Student: The target is a bacterial DUF1801 domain-containing protein: MTVDEYIVASPDVARPILRRIREMAVVLCPDAHETISYKMPALRQGRVFLYYAGFKHHIGIYPPVKAPAELVEALKPHRGPKGNLQFRYADGIPYDLVERVILSLHTEYASGAASAGAESRQ

The starting nanobody, numbered sequentially along its chain, is: QVQLQESGGGLVQAGGSLRLSCAASGSDISGYYVGWYRQAPGKQREFVAISGTVGTNYAGSVKGRFTISRDNAKNTVYLQMNSLEPEDTAVYYCNVYGDFEDYWGQGTQVTVSA

Predicted complex (target, then binder):
């Protein structure tokens, strides 16, 4: 299954949102590679740092954001029971906040494109 | 339509600094993703730096040495390049992306001598 196939098979409301999030992630993280992991779209740079999925009523984004503190605070209204991010379609998708999430996850989990040695213990 | 004009390239010794500028015209770029890419002879174009609407990202090889910034009042993007190495020798291209449209400048040459 490809990312394109995943998006086509998603709920109608999710498709344009998933395309926008995919575009943001690929453009903002050009050294990353797209893949499917845990049956959802993901990005890997050394290791997977971003998962995103379209569900019936919301977009899910994984893994949880741990830093910086002001971003974690801003994300509290969007956290599910296990701390994973859920952005409900009915509320409108906060794309500036999603951008901050993508970049924070890239910083925290992705290995550098040319110099990844310091991140290898994860 | 967006037109991009890079400037500030040149010859510099290793350890030196340069500041590249990219002047945009035709549209306000404040809502666009803006970035810098580079291409050395015989190599594929590679990512250097990008500024989204609220955050930035860098290629691992330049992180800590290069800084992307914007001056939205001047509709201009900058790349401050410090601690330059011979491996940074390339043509540097400004890129603006929005609404599924790519815009590229013509490039400016940066040459770093040992």
């Amino acid at each position: 299954m490809t990312v394109d196939e995943y998006i086509v098979a998603s709920p109608d409301v999710a498709r344009p949102i998933l395309r926008r999030i995919r575009e943001m992630a690929v453009v903002l993280c050009p050294d990353a590679h797209e893949t499917i992991s845990y049956k959802m779209p993901a990005l890997r740079q050394g290791r997977v740092f971003l998962y995103y999925a379209g569900f019936k009523h919301h977009i899910g984004i994984y893994p949880p954001v741990k830093a910086p503190a002001e971003l974690v605070e801003a994300l509290k209204p969007h956290r599910g029971p296990k701390g994973n991010l859920q952005f409900r379609y009915a509320d409108g998708i906060p794309y500036d906040l999603v951008e901050r999430v993508i970049l924070s996850l890239h910083t925290e989990y992705a290995s550098g494109a040319a110099s990844a040695g310091a991140e290898s213990r994860q | 339509q967006v037109q991009l004009q890079e400037s500030g390239g040149g010859l510099v010794q290793a350890g030196g600094s340069l500041r590249l500028s990219c002047a945009a015209s035709g549209s306000d770029i404040s809502g666009y993703y803006v970035g810098w890419y580079r291409q050395a002879p015989g190599k594929q174009r590679e990512f250097v730096a990008i500024s989204g609407t609220v955050g930035t990202n860098y290629a691992g090889s330049v992180k800590g040495r290069f800084t992307i910034s914007r001056d939205n009042a001047k509709n201009t993007v900058y790349l401050q390049m410090n601690s330059l190495e011979p491996e940074d020798t390339a043509v540097y291209y400004c890129n603006v992306y929005g609404d599924f449209e790519d815009y590229w400048g013509q490039g400016t040459q940066v040459t770093v001598s040992a």

Tutor: All the structures and binding effects we discuss are computed predictions, and none is a measurement.

Student: The first mutant is G98R, in the binder's CDR3, where the glycine has no steady contact with the target. Verdict on G98R?

Tutor: Predicted to be beneficial, so it becomes the running best. The arginine makes no steady contact either, so contacts don't explain the gain. Replacing a flexible glycine may help the loop hold its shape.

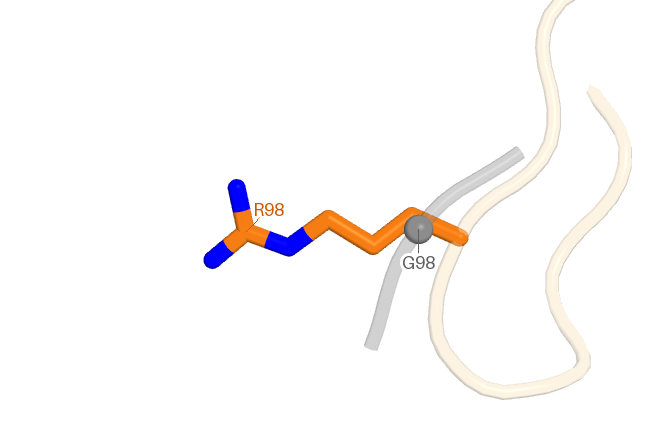
G98R, with no target residue near enough to draw; in the close-ups, old side chains are gray, new ones orange and target residues blue. The close-ups each come from a single predicted structure, whose polar contacts are dashed; a bond that most other predictions lack is treated as absent in the text.

Student: In CDR2, T53 hydrogen-bonds to target D96 and E99 and also has a backbone hydrogen bond with E99. What's the verdict on T53F?

Tutor: Favourable: predicted binding improves, and F53 joins R98 in the running best. Only the backbone bond survives at this position. Elsewhere, binder N57 picks up target L103 and binder D99 gains a backbone bond with target E23, while binder Y97 loses its hydrogen bond to E23 and binder F100 its packing there. The threonine's side-chain bonds seem dispensable, and the benefit may be indirect.

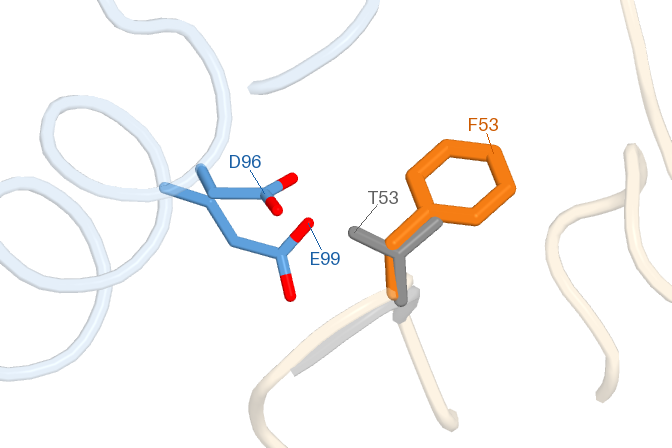
T53F beside target D96 and E99.

Student: Y33, in CDR1, rests against target V27 and L28. Should I expect Y33M to leave binding intact, or change it?

Tutor: Expect a change, much for the worse. Methionine keeps both contacts and adds target M24, and binder F100 gains packing and a backbone bond with target E23. Extra contacts don't ensure a better design: a flexible chain may fill this hydrophobic patch less well than a rigid ring.

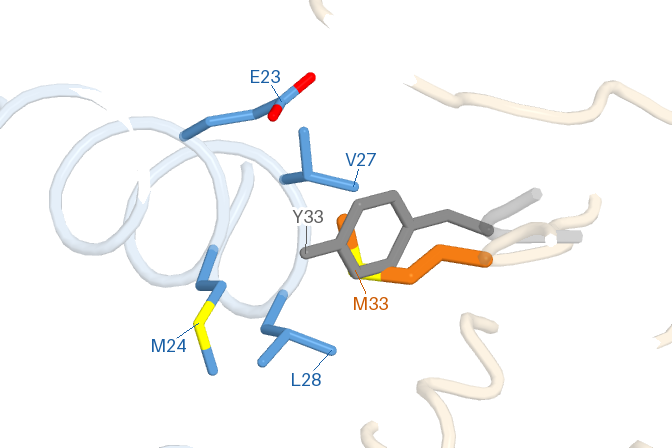
Y33M with target E23, M24, V27 and L28.

Student: V54, in CDR2, packs against target D96, E99 and R100, with a backbone bond to E99. Relative to the running best, would V54L be expected to raise or lower binding?

Tutor: Lower it, most likely, and by a lot. Leucine keeps the backbone bond but stops packing on E99. Binder N57 also loses target L103, though binder Y97 regains its bond to target E23. Compact valine probably fits among these charged side chains in a way the longer leucine cannot.

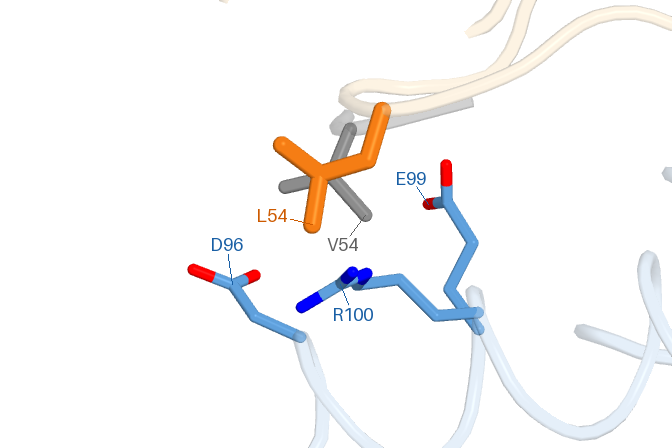
V54L among target D96, E99 and R100.

Student: Take that same valine together with F53, whose steady contact is its backbone bond to target E99. Verdict on F53Y/V54W?

Tutor: Strongly detrimental, by the prediction. Both backbone bonds persist, and tryptophan lies against target Y95, D96 and E99, leaving R100. Excess bulk at binder position 54 would fit the leucine result, but the tyrosine could share the blame.

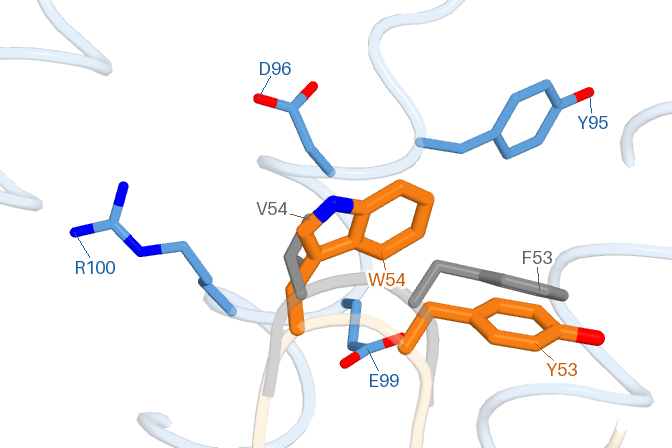
F53Y/V54W with target Y95, D96, E99 and R100.

Student: I50, also in CDR2, sits against target L28. What's the verdict on I50L?

Tutor: Unfavourable, with weaker predicted binding. Leucine touches target V27 as well as L28, while binder N57 loses target L103. The two side chains are equal in size and similarly hydrophobic, so the position of the branch probably matters.

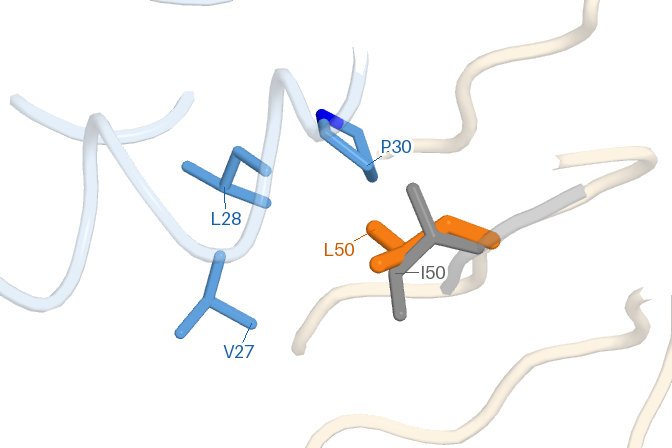
I50L near target V27, L28 and P30.

Student: In CDR3, Y97 packs against target E23 and V27, and D102 has no steady contact. Should I expect Y97V/D102Y to leave binding intact, or change it?

Tutor: Change it, for the better, according to the prediction. Both substitutions enter the running best. Valine keeps only V27, and the new tyrosine grazes target V26 and V27. The binder shifts, its N57 leaving target L103 and its F100 settling against target R22 and E23, with a backbone bond to E23. A smaller residue at 97 may let the loop reseat, and removing an aspartate may suit this acidic neighbourhood, but neither can be credited alone.

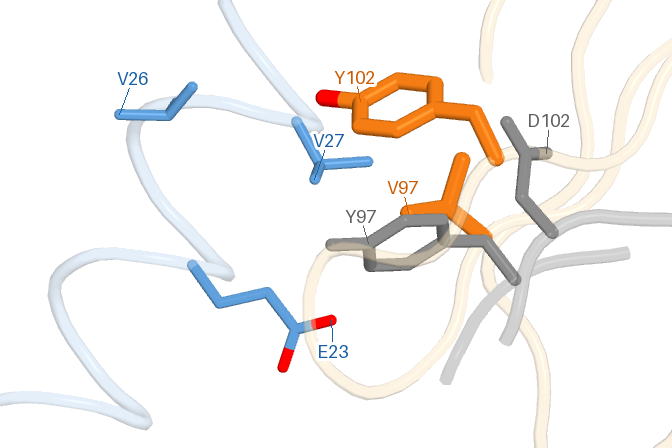
Y97V/D102Y with target E23, V26 and V27.

Student: Binder F100 now lies against target R22, E23 and V26, with that backbone bond to E23. Would F100H be expected to raise or lower binding?

Tutor: Neither; it would likely leave binding about the same, so F100 stays. The pose shifts, and histidine keeps the packing and backbone bond with E23 but loses R22 and V26. Those two contacts seem to add little, or the shift compensates.

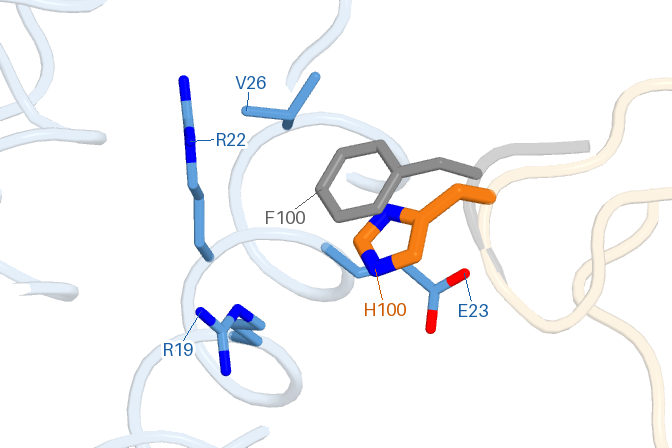
F100H with target R19, R22, E23 and V26.

Student: In the running best, Y33 touches target E23, M24, V27 and L28. Verdict on Y33D?

Tutor: Predicted to be severely detrimental. No reliable binding arrangement emerges, so there are no new contacts to describe. Aspartate removes the ring and would put a negative charge against a hydrophobic patch bordered by glutamate, which plausibly explains the loss.

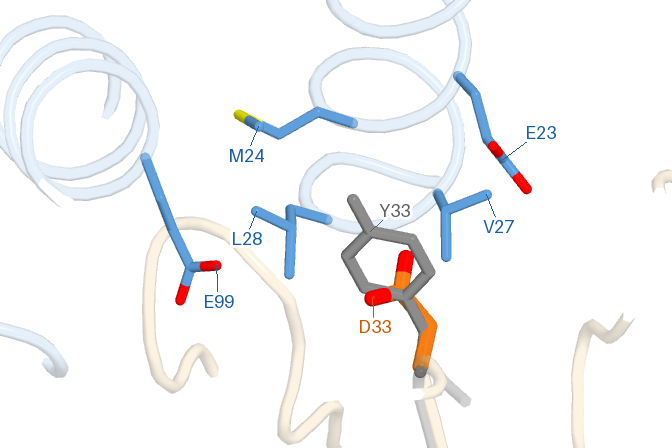
Y33D, overlaid on the running best's pose, with target E23, M24, V27, L28 and E99.

Student: Binder F53 has its backbone bond to target E99, and binder R98 only brushes target E23. What's the verdict on F53P/R98S?

Tutor: Unfavourable: modelled binding weakens. Serine still brushes E23, and binder N57 regains target L103, but proline loses the backbone bond and only skims target D96 and E99. Proline has no amide hydrogen to donate and constrains the loop, making it the likelier cause, though the serine may contribute.

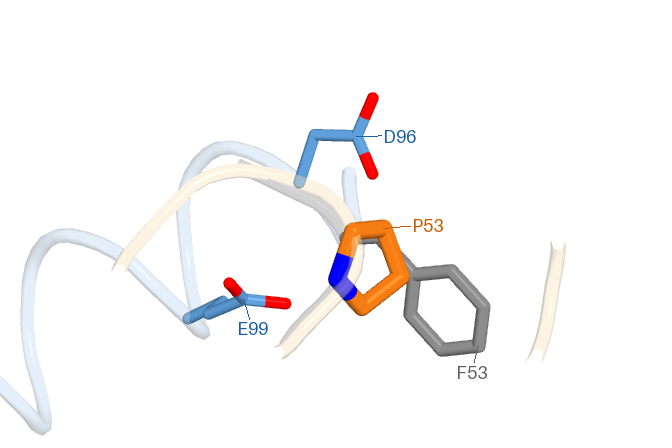
The F53P substitution beside target D96 and E99.

Student: Y58, in CDR2, leans on target A116. Should I expect Y58H to leave binding intact, or change it?

Tutor: Expect it to stay roughly intact, and the running best keeps Y58. Histidine has no steady contact, suggesting that this touch near the target's C-terminus is worth little.

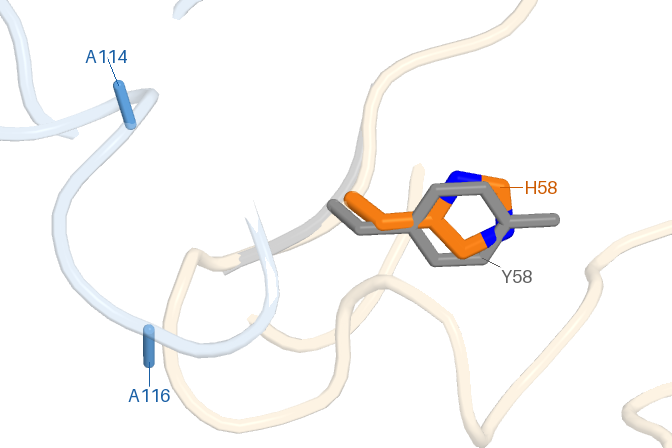
Y58H near target A114 and A116.

Student: Nearby, binder T56 lightly touches target L103, A116 and G117. Would T56I be expected to raise or lower binding?

Tutor: Most likely neither, so it isn't carried forward. Isoleucine retains just a faint contact with L103. The position is probably too peripheral for a more hydrophobic side chain to pay off.

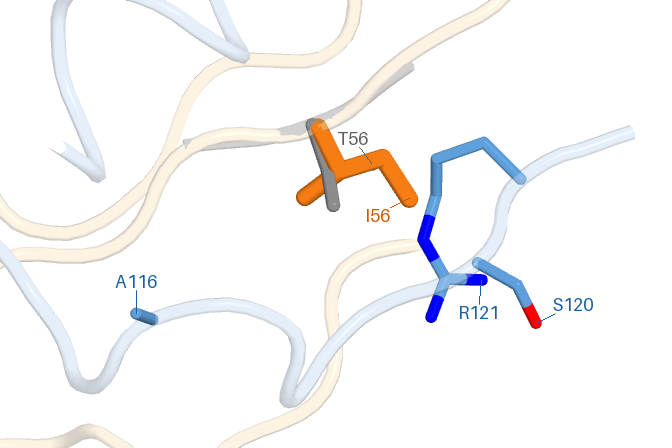
T56I with target A116, S120 and R121.

Student: Back to binder Y33, on target E23, M24, V27 and L28. Verdict on Y33F?

Tutor: Neutral in the prediction, and tyrosine stays. Phenylalanine covers the same residues. Set beside the methionine and aspartate mutants, this suggests that the aromatic ring matters and the hydroxyl is optional.

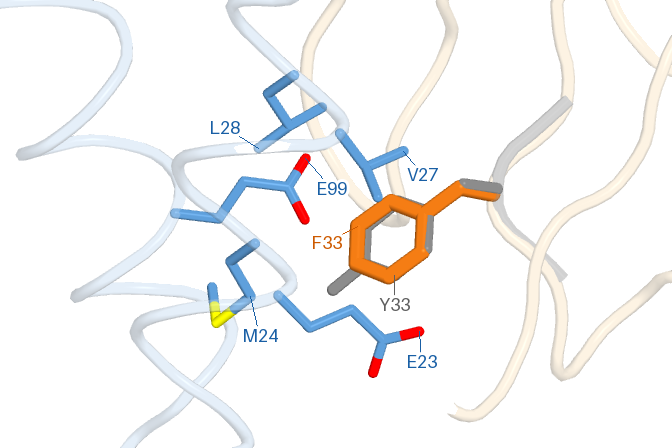
Y33F with target E23, M24, V27, L28 and E99.

Student: What's the verdict on R98H, given the arginine's marginal contact with target E23?

Tutor: Neutral. Predicted binding is essentially unchanged, and R98 is retained. Histidine grazes E23 too. Since it is mostly uncharged at neutral pH, the earlier gain over glycine probably doesn't depend on a positive charge.

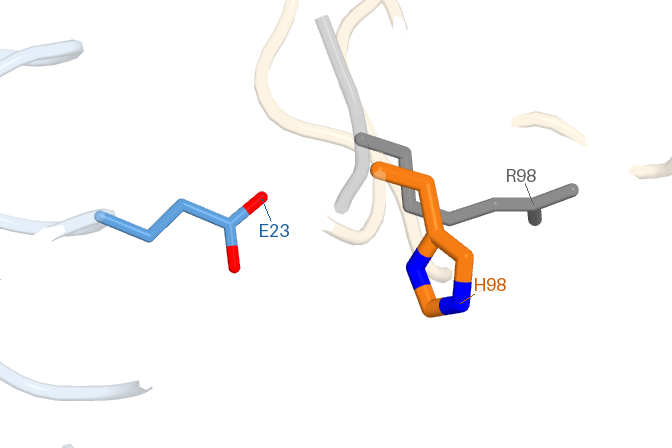
R98H near target E23.

Student: Binder Y33 covers target E23, M24, V27 and L28, while binder F100 meets R22, E23 and V26. Should I expect Y33D/F100V to leave binding intact, or change it?

Tutor: Expect a drastic change for the worse. The binder cannot be placed on the target with any confidence. Y33D did that alone, so we learn only that valine at 100 doesn't rescue it.

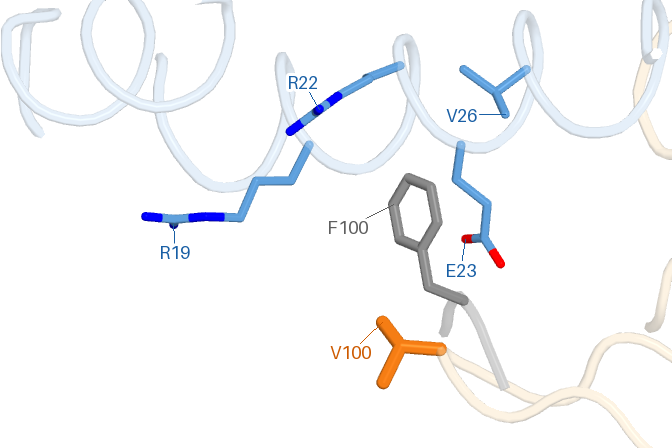
The F100V substitution, overlaid on the running best's pose, with target R19, R22, E23 and V26.

Student: In CDR2, G52 skims target L28 and E99, and T56 skims target L103, A116 and G117. Would G52H/T56E be expected to raise or lower binding?

Tutor: Lower it sharply, most likely. Again, no dependable pose is found. Histidine may crowd a spot that suits glycine, or glutamate may be repelled by target E99. The two effects can't be separated here.

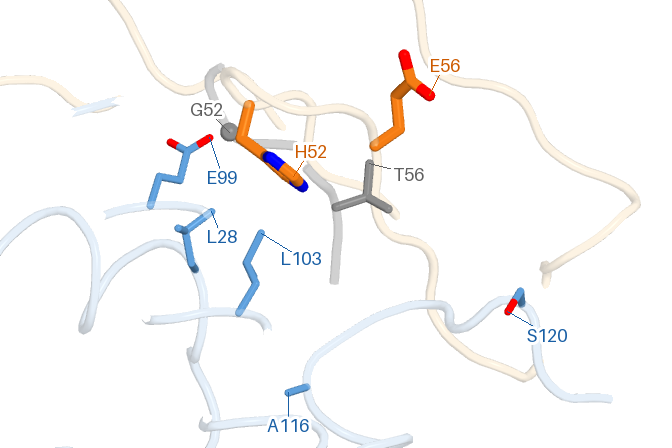
G52H/T56E with target L28, E99, L103, A116 and S120.

Student: Binder N57 hydrogen-bonds to the backbone of target L28, and binder F53 has its backbone bond to target E99. Verdict on F53N/N57V?

Tutor: Detrimental, as modelled. N53 keeps the backbone bond and adds a hydrogen bond to target D96, and binder I50 reaches target P30. Valine's side chain cannot hydrogen-bond, though, and only brushes target L28 and L103. Losing that anchor may hurt, but so may giving up F53, which outdid the polar threonine.

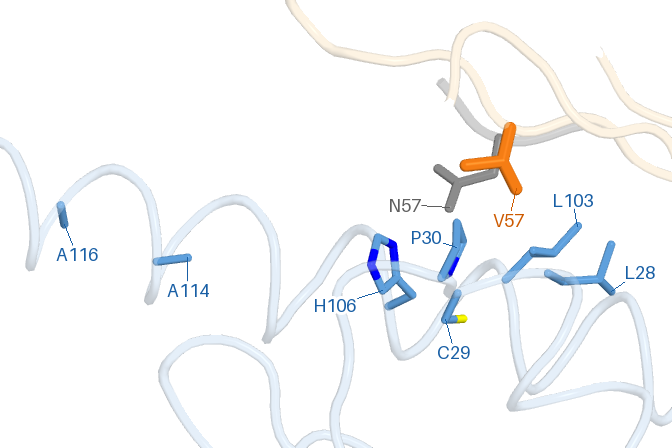
The N57V substitution with target L28, C29, P30, L103, H106, A114 and A116.

Student: S51, in CDR2, is only just in contact with target L28. What's the verdict on S51E?

Tutor: Neutral, with about the same predicted binding, so serine stays. Glutamate has the same faint contact. Its side chain probably points away from the interface, where a charge costs little.

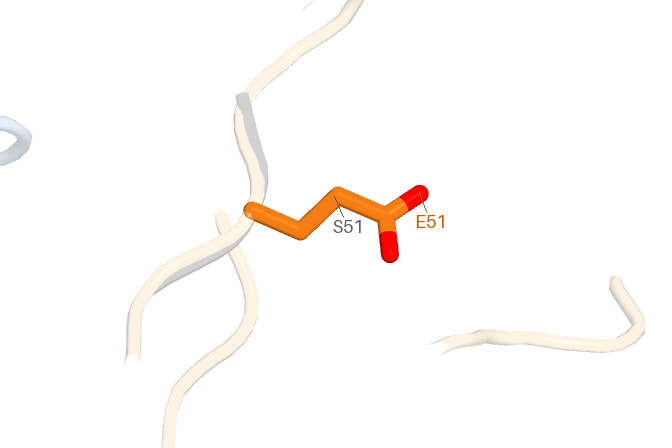
S51E, with no target residue near enough to draw.

Student: Which design comes out best overall?

Tutor: The one carrying T53F/Y97V/G98R/D102Y. It is predicted to bind far better than the start, with a confidently modelled interface. Its sequence is: QVQLQESGGGLVQAGGSLRLSCAASGSDISGYYVGWYRQAPGKQREFVAISGFVGTNYAGSVKGRFTISRDNAKNTVYLQMNSLEPEDTAVYYCNVVRDFEYYWGQGTQVTVSA

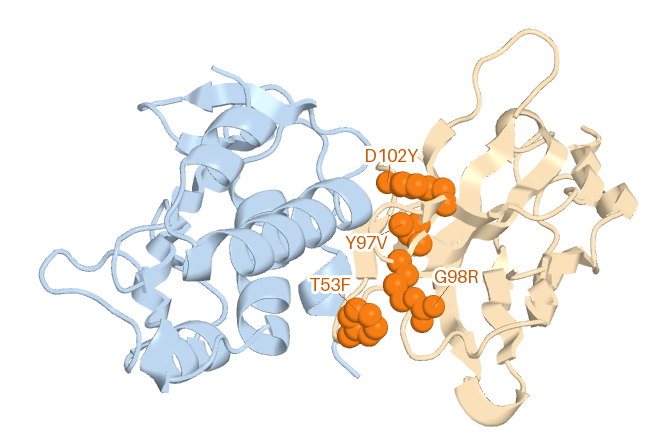
The final complex, with the target pale blue, the binder pale orange and the side chains that differ from the start as orange spheres.

Student: So what does this target want from a binder?

Tutor: The predictions favour covering the hydrophobic patch at target M24, V27 and L28 with an aromatic ring at binder position 33, either tyrosine or phenylalanine, and isoleucine at 50. Binder framework residues Y37 and F47 extend the contact to target P30, though neither is varied here.

Around target D96 and E99, they favour phenylalanine at binder 53 and compact valine at 54, with binder residues 53 to 55 making backbone hydrogen bonds to E99. Binder G52 and N57, the latter bonded to the target's L28 backbone, are best kept, although the evidence comes from paired substitutions.

In CDR3, they favour V97 together with Y102, arginine or histidine at 98, and phenylalanine or histidine at 100, with a backbone bond to target E23. Binder positions 51, 56 and 58 tolerate glutamate, isoleucine and histidine, respectively, without gain.

They disfavour methionine or aspartate at binder 33, leucine at 50, more bulk at 54 and probably proline at 53. Here, shape and backbone hydrogen bonding appear to matter more than simply adding contacts.